# Minibinder variants against a Streptomyces HEAT repeat protein

The target was a HEAT repeat domain-containing protein from Streptomyces.

Target sequence: MWMLVAAFREEGSVVVRQPEGLISVLLDRAARIDERDDAAMDLEAYSGELVVKALVEVASSPVEDELVLDSAAESLGRILARDGGCPEGLLASLRPDAKRIVEEVLRASRQVE

Starting binder: SPEEEAVAAALAILRRLYDKLEAGEKVTNEEWRQAKRFKYDLSNDPDVLALFDQVSDLFYKSRDAQ

Predicted starting complex, target first:
């Protein structure tokens, strides 16, 4: 199985492993908002349980910055649409605005099909 | 060509956002996310990337002024 962004097979050349670096920035509340927002959007290109968990953590947070939350919700929705659906109960855990965004992304993806 | 039309549309939108931010008008989070999509969709066009960077700088500075 090939990952969209494959881990480099020659580990000596890989200093920072993605998507772990992006997740670290996204979850760092002390990081600049522009950097966290960029990380939220960049994570759309990845898959996997850790990416989804990080995006859900942001999208379910009652104290998260609105811009970062919106971007995390959009990336989450696009990943779920690409991966073939939404795990049961996931949407119920999200803040209302984030849930609305995820639902809109999922709905739009079905209409393209 | 569809690619050239997409680049022209992106530049027009980014120019409009640049002008709004320079004028002190608010750019919404949704408008900003839409503009950020050009970074991913048209990443091989240097004019789009250059203008995007200018708009990004202004957008985040505008949030600091609030």
């Amino acid at each position: 199985m090939w990952m969209l962004v494959a881990a480099f097979r020659e580990e000596g050349s890989v200093v920072v492993r993605q998507p772990e670096g992006l997740i670290s920035v996204l979850l760092d509340r002390a990081a600049r908002i522009d950097e966290r927002d960029d990380a939220a959007m960049d994570l759309e290109a990845y898959s996997g349980e850790l990416v989804v968990k990080a995006l859900v953590e942001v999208a379910s947070s009652p104290v998260e910055d609105e811009l970062v939350l919106d971007s995390a919700a959009e990336s989450l929705g696009r990943i779920l649409a690409r991966d073939g659906g939404c795990p049961e109960g996931l949407l119920a855990s999200l803040r209302p605005d984030a849930k609305r965004i995820v639902e809109e992304v999922l709905r739009a993806s079905r209409q393209v099909e | 060509s569809p690619e050239e039309e997409a680049v022209a549309a992106a530049l027009a939108i980014l120019r409009r956002l640049y002008d709004k931010l320079e004028a002190g008008e608010k750019v919404t989070n949704e408008e900003w996310r839409q503009a950020k999509r050009f970074k991913y969709d048209l990443s091989n066009d240097p004019d789009v990337l250059a203008l995007f960077d200018q708009v990004s700088d202004l957008f985040y500075k505008s949030r600091d002024a609030q």

All structures and outcomes here were computational predictions, not laboratory measurements.

1. We begin with K36G/Y40F, in the binder's second helix. K36 formed salt bridges with target D37 and D38 and touched M41, while Y40 lay against target M41 and hydrogen-bonded to D42. Predicted affinity decreased, so the starting design remained the baseline, our best so far. G36 made no lasting contact, and F40 kept its neighbours but lost the hydrogen bond. Removing polar partners from this acidic surface probably explained the drop.

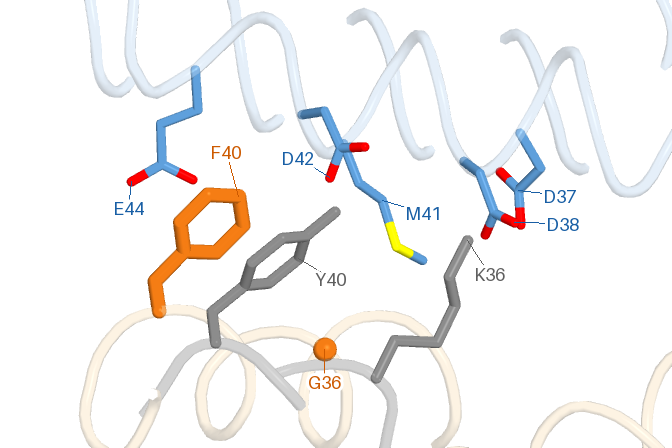
K36G/Y40F near target D37, D38, M41 and D42, with old side chains gray, new ones orange and target residues blue. Here and below, any dashes link polar atoms that lie close in one sampled model; the text follows the consensus of the predictions, so the two can differ.

2. R15Q/Y40D changed a first-helix arginine with no stable target contact, and the same tyrosine beside target M41 and D42. The pair was predicted to be advantageous and became the baseline. Q15 stayed off the target, while D40 put a negative charge near target D42. Binder N29 gained a hydrogen bond to target D70, but binder Y60 lost its bond to target D37. The contacts did not explain the improvement.

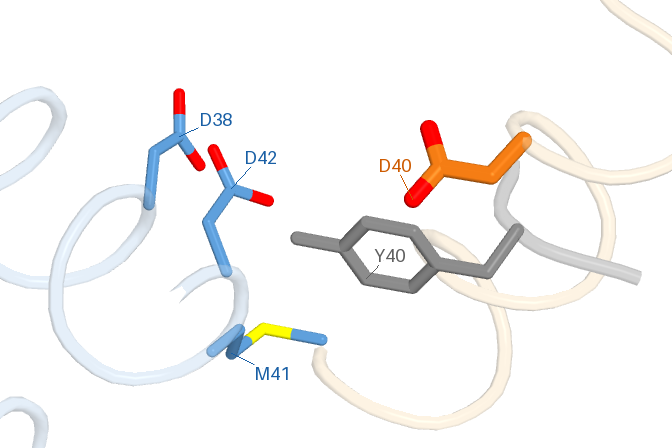
Y40D beside target D38, M41 and D42.

3. R37I/D40Y restored the tyrosine in place of the aspartate near target D42. It also removed an arginine that touched target M41 and paired with E44 and E74, close to the positive R78. Predicted affinity increased, and both edits were kept. The binder shifted, with I37 against target E74. Y40 now lay among target M41, E44, E74 and R78, hydrogen-bonding to S75 and the S71 backbone, while binder K36 gained bonds to target S71 and the L67 backbone. Losing the arginine may have relieved repulsion and opened this site to the tyrosine.

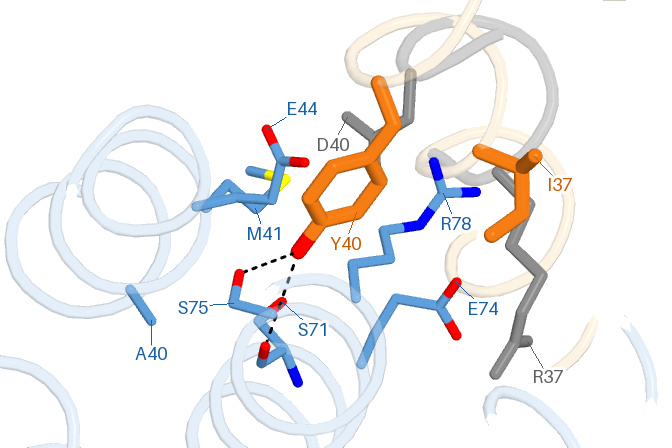
R37I/D40Y near target M41, E44, E74 and R78, with the old binder laid onto the new pose.

4. Next came N29V/Y60V. N29 hydrogen-bonded to target E66 and touched L67; Y60, in the third helix, covered target I33, D34 and L67 and hydrogen-bonded to D37. The variant scored far below the baseline. The valines still touched the target in a shifted pose, but those hydrogen bonds were gone, as were binder K36's. Short, nonpolar side chains probably could not hold the earlier arrangement.

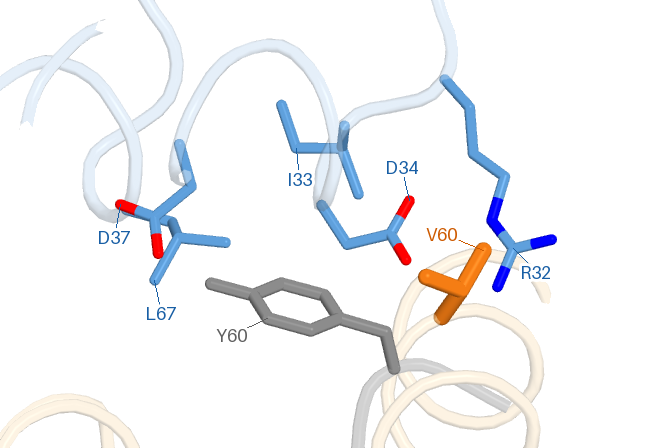
Y60V beside target R32, I33, D34, D37 and L67.

5. Y40V/Y60K replaced the tyrosine between target M41 and R78 and the one over target I33 and D37. This was predicted to be severely damaging. No reliable binding arrangement emerged, plausibly because both rings had supplied broad contact surfaces.

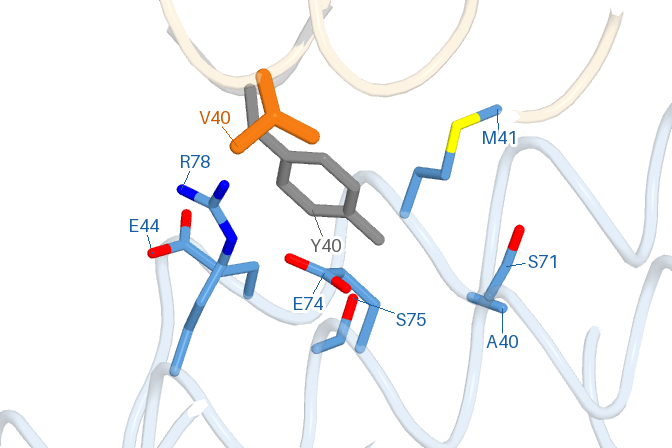
Y40V near target M41, E74 and R78, with the variant laid onto the earlier pose.

6. K36M/F52Y changed the lysine bonded to target D37, S71 and the L67 backbone, and a third-helix phenylalanine touching target M41. Predicted affinity was much lower. The binder adopted a different pose, with M36 against target V25 and E35, and Y52 hydrogen-bonded to that same glutamate. Methionine approaches lysine's length but lacks its charged tip, which may have anchored the previous pose.

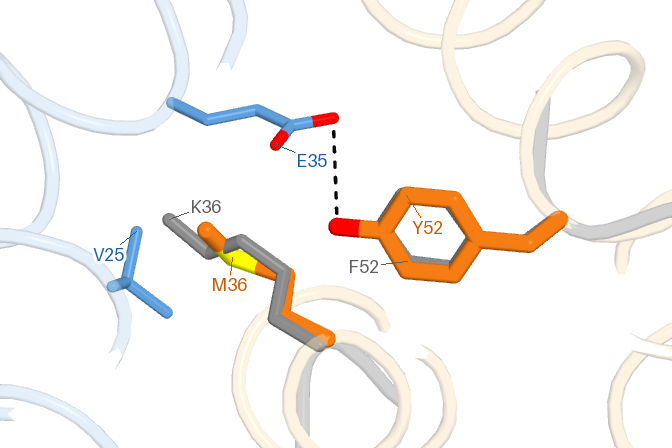
K36M/F52Y near target V25 and E35, with the old binder laid onto the new pose.

7. In K39L/F59W, the original lysine touched target M41 and formed a salt bridge with D42, and the phenylalanine rested on target L67. The edits were predicted to weaken binding greatly, and the binder could not be placed with confidence. The lost charge, the bulkier ring or both could have been responsible.

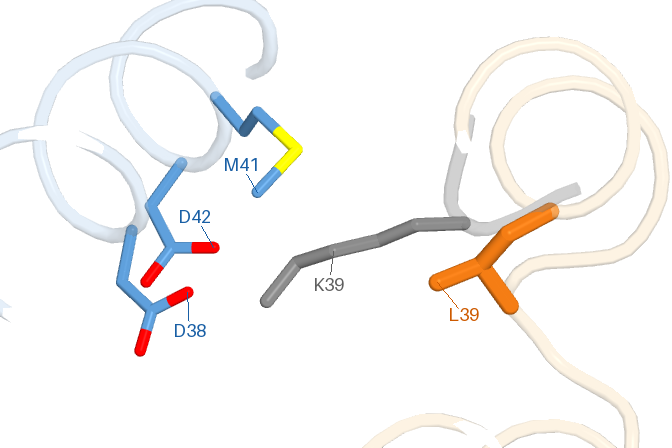
K39L near target D38, M41 and D42, with the variant laid onto the earlier pose.

8. Y40H/R63Y altered the tyrosine bonded to target S71 and S75, and an arginine that paired with target D65 and touched L67. Predicted affinity decreased sharply. Y63 reached target I33 and L67 and hydrogen-bonded to D65, but H40 had no persistent partner. The new contacts apparently could not offset a vacated site and a lost salt bridge.

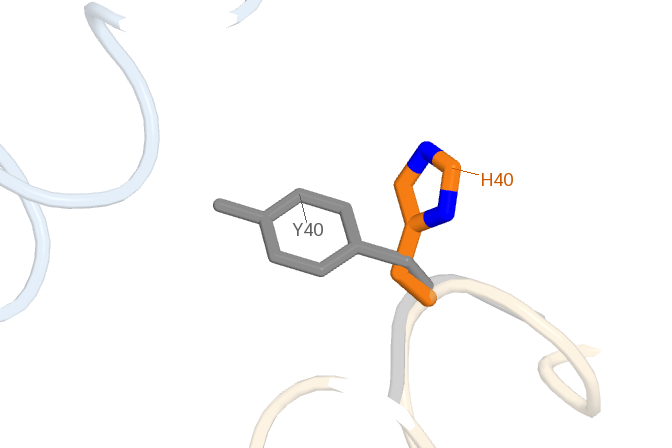
Y40H, with the old binder laid onto the new pose and no target residue close enough to draw.

9. N29Y/R63K involved two residues flanking target L67: N29, hydrogen-bonded to target E66, and R63, paired with target D65. This variant scored below the baseline. Y29 hydrogen-bonded to target D70 and the E66 backbone, while K63 touched target L67 but lost the salt bridge. Positive charge alone may be insufficient there without arginine's reach, although the tyrosine could also have cost something.

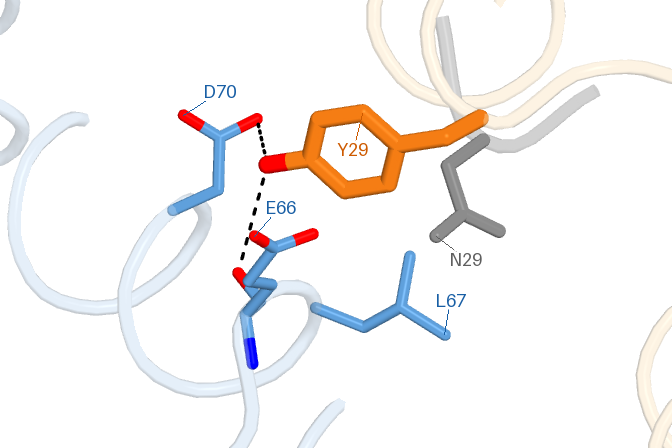
N29Y beside target E66, L67 and D70.

10. R33F/Y40M exchanged an arginine paired with target D70 and the tyrosine lying among target M41, E44, E74 and R78. The pair was predicted to strengthen binding and became the baseline. F33 lay against target D70, E74 and I101, and M40 filled the tyrosine's site without its hydrogen bonds. Charged residues also have nonpolar carbon segments, and covering these along with target I101 and M41 probably helped.

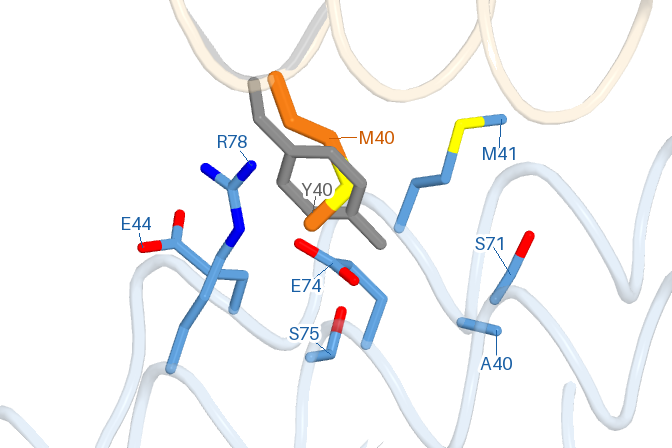
Y40M among target M41, E44, E74, S75 and R78.

11. F33R/Y60F removed the ring beside target D70, E74 and I101, and the hydroxyl bonded to target D37. Predicted affinity was lower. R33 formed salt bridges with target E74 and E104 and still touched I101; F60 kept the tyrosine's neighbours without the hydrogen bond. The added charge pairs seemed worth less than the ring, the hydroxyl or both.

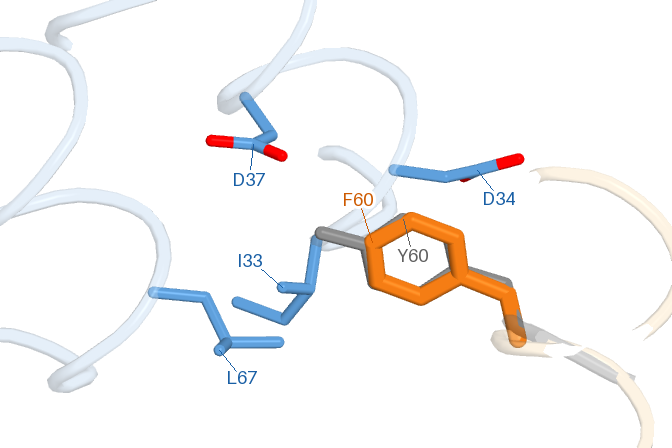
Y60F beside target I33, D34, D37 and L67.

12. Before W32F/K39R, the tryptophan hydrogen-bonded to target D37 and touched L67, and the lysine paired with target D42. The variant scored above the baseline and replaced it. F32 only grazed the target, while R39 kept the salt bridge and added contact with target M41. Arginine's larger surface may have helped, though neither edit was tested alone.

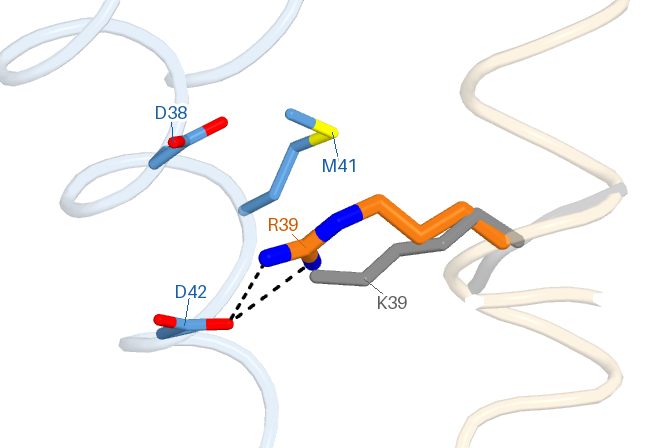
K39R beside target D38, M41 and D42.

13. F33R/K36H changed the ring next to target I101 and the lysine linking target D37, L67 and S71. It was predicted to be highly damaging, and no dependable complex was modelled. The complex had survived F33R in trial 11, so suspicion fell on histidine, which is shorter than lysine and mostly neutral.

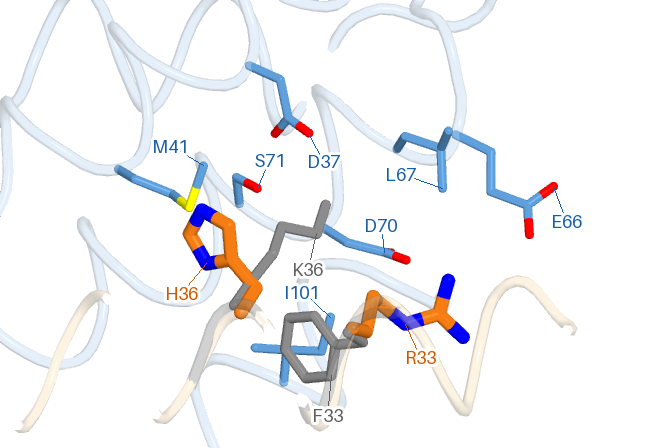
F33R/K36H near target D37, L67, S71 and I101, with the variant laid onto the earlier pose.

14. D41E/F59K lengthened a binder aspartate paired with target R78 and replaced the ring on target L67. Predicted affinity decreased steeply, leaving the binder's position uncertain. Putting a charge against leucine seemed the likelier cause, since glutamate preserved the acidic group.

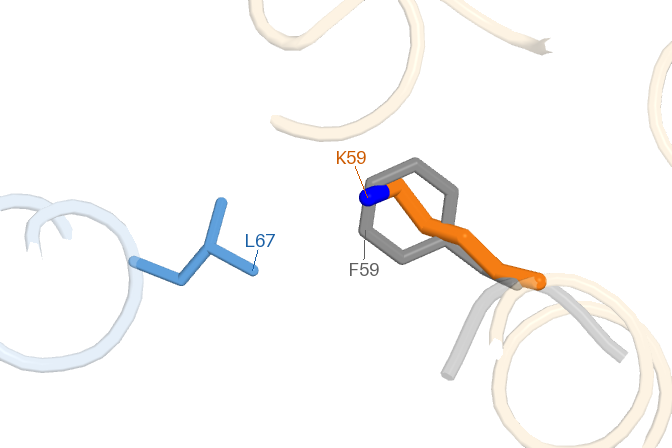
F59K beside target L67, with the variant laid onto the earlier pose.

15. F33L/F52M swapped two rings, one against target D70, E74 and I101 and the other against target M41. The result scored far below the baseline. L33 merely brushed target D70, and M52 made no consistent contact. Hydrophobicity alone was apparently not enough, and aromatic size or shape probably mattered at one or both positions.

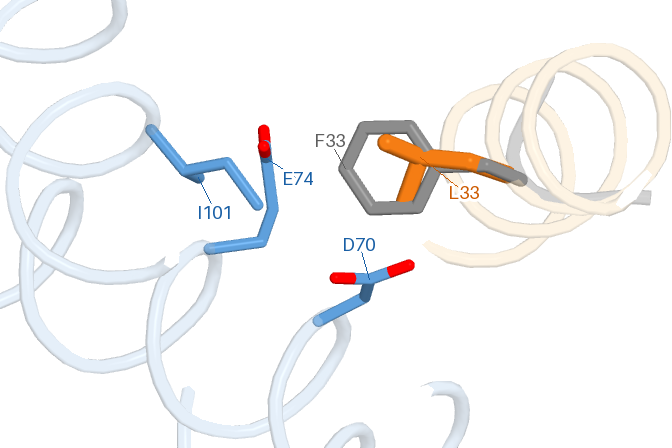
F33L beside target D70, E74 and I101.

16. With I37W/F52K, the outgoing residues touched target E74 and M41, respectively. Predicted affinity was far lower. W37 spread across target M41, E44, E74, S75 and R78 and hydrogen-bonded to S71, but K52 found no steady partner. Binder K36 lost its hydrogen bonds, and binder F33 left target I101. Tryptophan may have gained contacts at its neighbours' expense, and losing binder F52 may also have hurt.

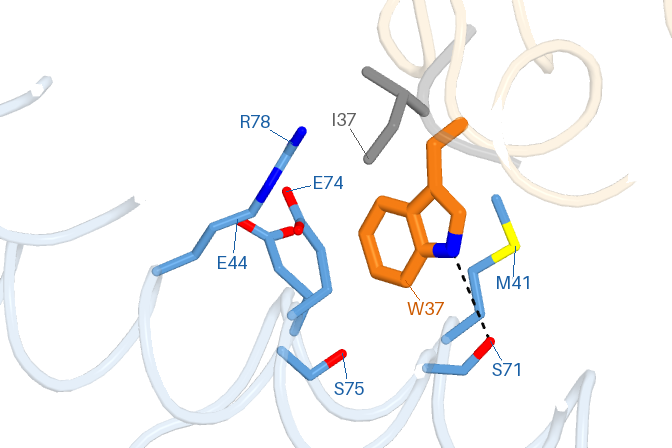
I37W among target M41, E44, S71, E74, S75 and R78.

17. K36N/Y60Q replaced two partners of target D37, one forming a salt bridge and the other a hydrogen bond. The edits were predicted to weaken binding substantially, with no trustworthy placement of the binder. Amides can form hydrogen bonds, but probably could not substitute for lysine's charge and tyrosine's ring.

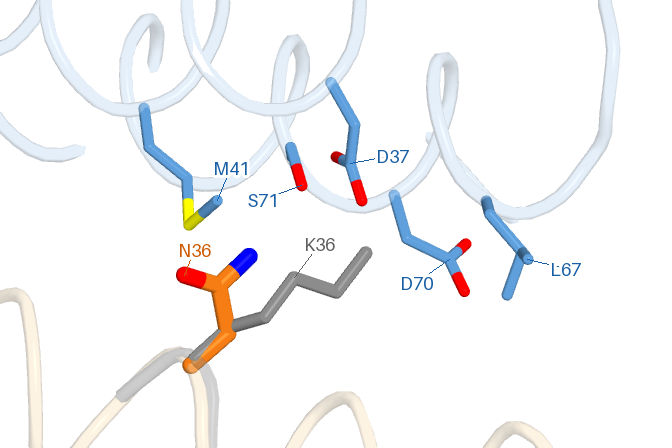
K36N near target D37, L67 and S71, with the variant laid onto the earlier pose.

18. N29F/M40R changed the asparagine bonded to target E66 and the methionine lying between target M41 and R78. This scored far below the baseline, and the modelled complex was unreliable. Arginine may have been repelled by target R78 despite the nearby glutamates, and phenylalanine could not supply asparagine's hydrogen bond.

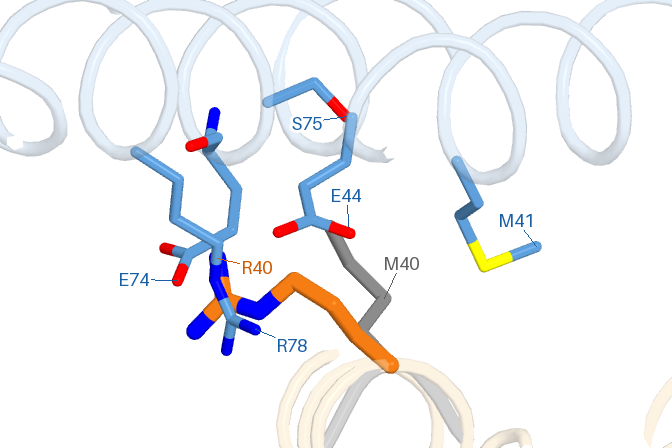
M40R near target M41, E44, E74 and R78, with the variant laid onto the earlier pose.

19. K36E/R63K altered the residues that formed salt bridges with target D37 and D65, respectively. It was predicted to be strongly damaging, and no convincing pose was found. R63K had accompanied a smaller loss in trial 9, suggesting that a negative charge facing target D37 was the larger problem.

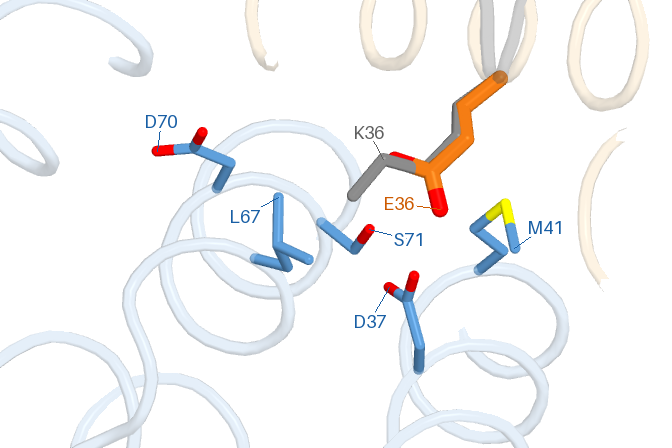
K36E near target D37, D70 and S71, with the variant laid onto the earlier pose.

The best design overall came from trial 12. It differed from the start by R15Q/W32F/R33F/R37I/K39R/Y40M, its interface was modelled with confidence, and its predicted affinity was much higher.

Final binder: SPEEEAVAAALAILQRLYDKLEAGEKVTNEEFFQAKIFRMDLSNDPDVLALFDQVSDLFYKSRDAQ

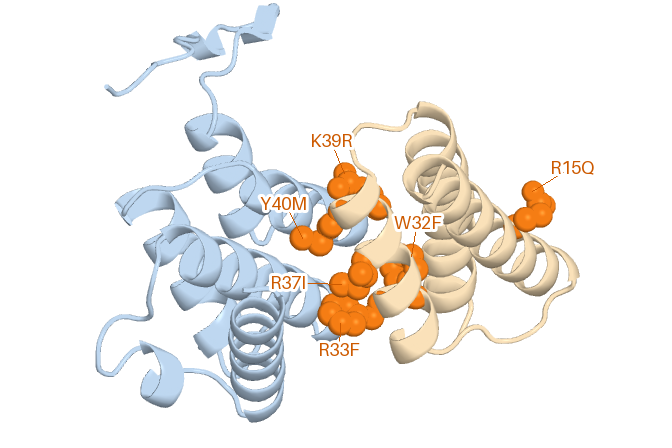
The final complex, with the target pale blue, the binder pale orange and side chains that differ from the start as orange spheres.

So what did this target want? The predictions favored a binder whose second and third helices covered target M41 and L67, with charges matched to particular partners. Lysine at binder position 36 appeared central, reaching target D37, S71 and the L67 backbone, and every variant that replaced it scored lower. Around it, the favored design paired binder R39 with target D42, binder R63 with target D65, and binder D41 with target R78. Binder N29 and Y60 supplied hydrogen bonds to target E66 and D37, respectively.

Despite the acidic surface, the predictions also favored nonpolar side chains on the binder: phenylalanine at 33, 52 and 59, isoleucine at 37 and methionine at 40. They disfavored variants that removed those rings or the tyrosine at 60, put tryptophan at 37, shortened the arginine at 63, or placed positive charges at 33, 40, 52, 59 or 60. Because the edits came in pairs, each single-position preference remained an inference.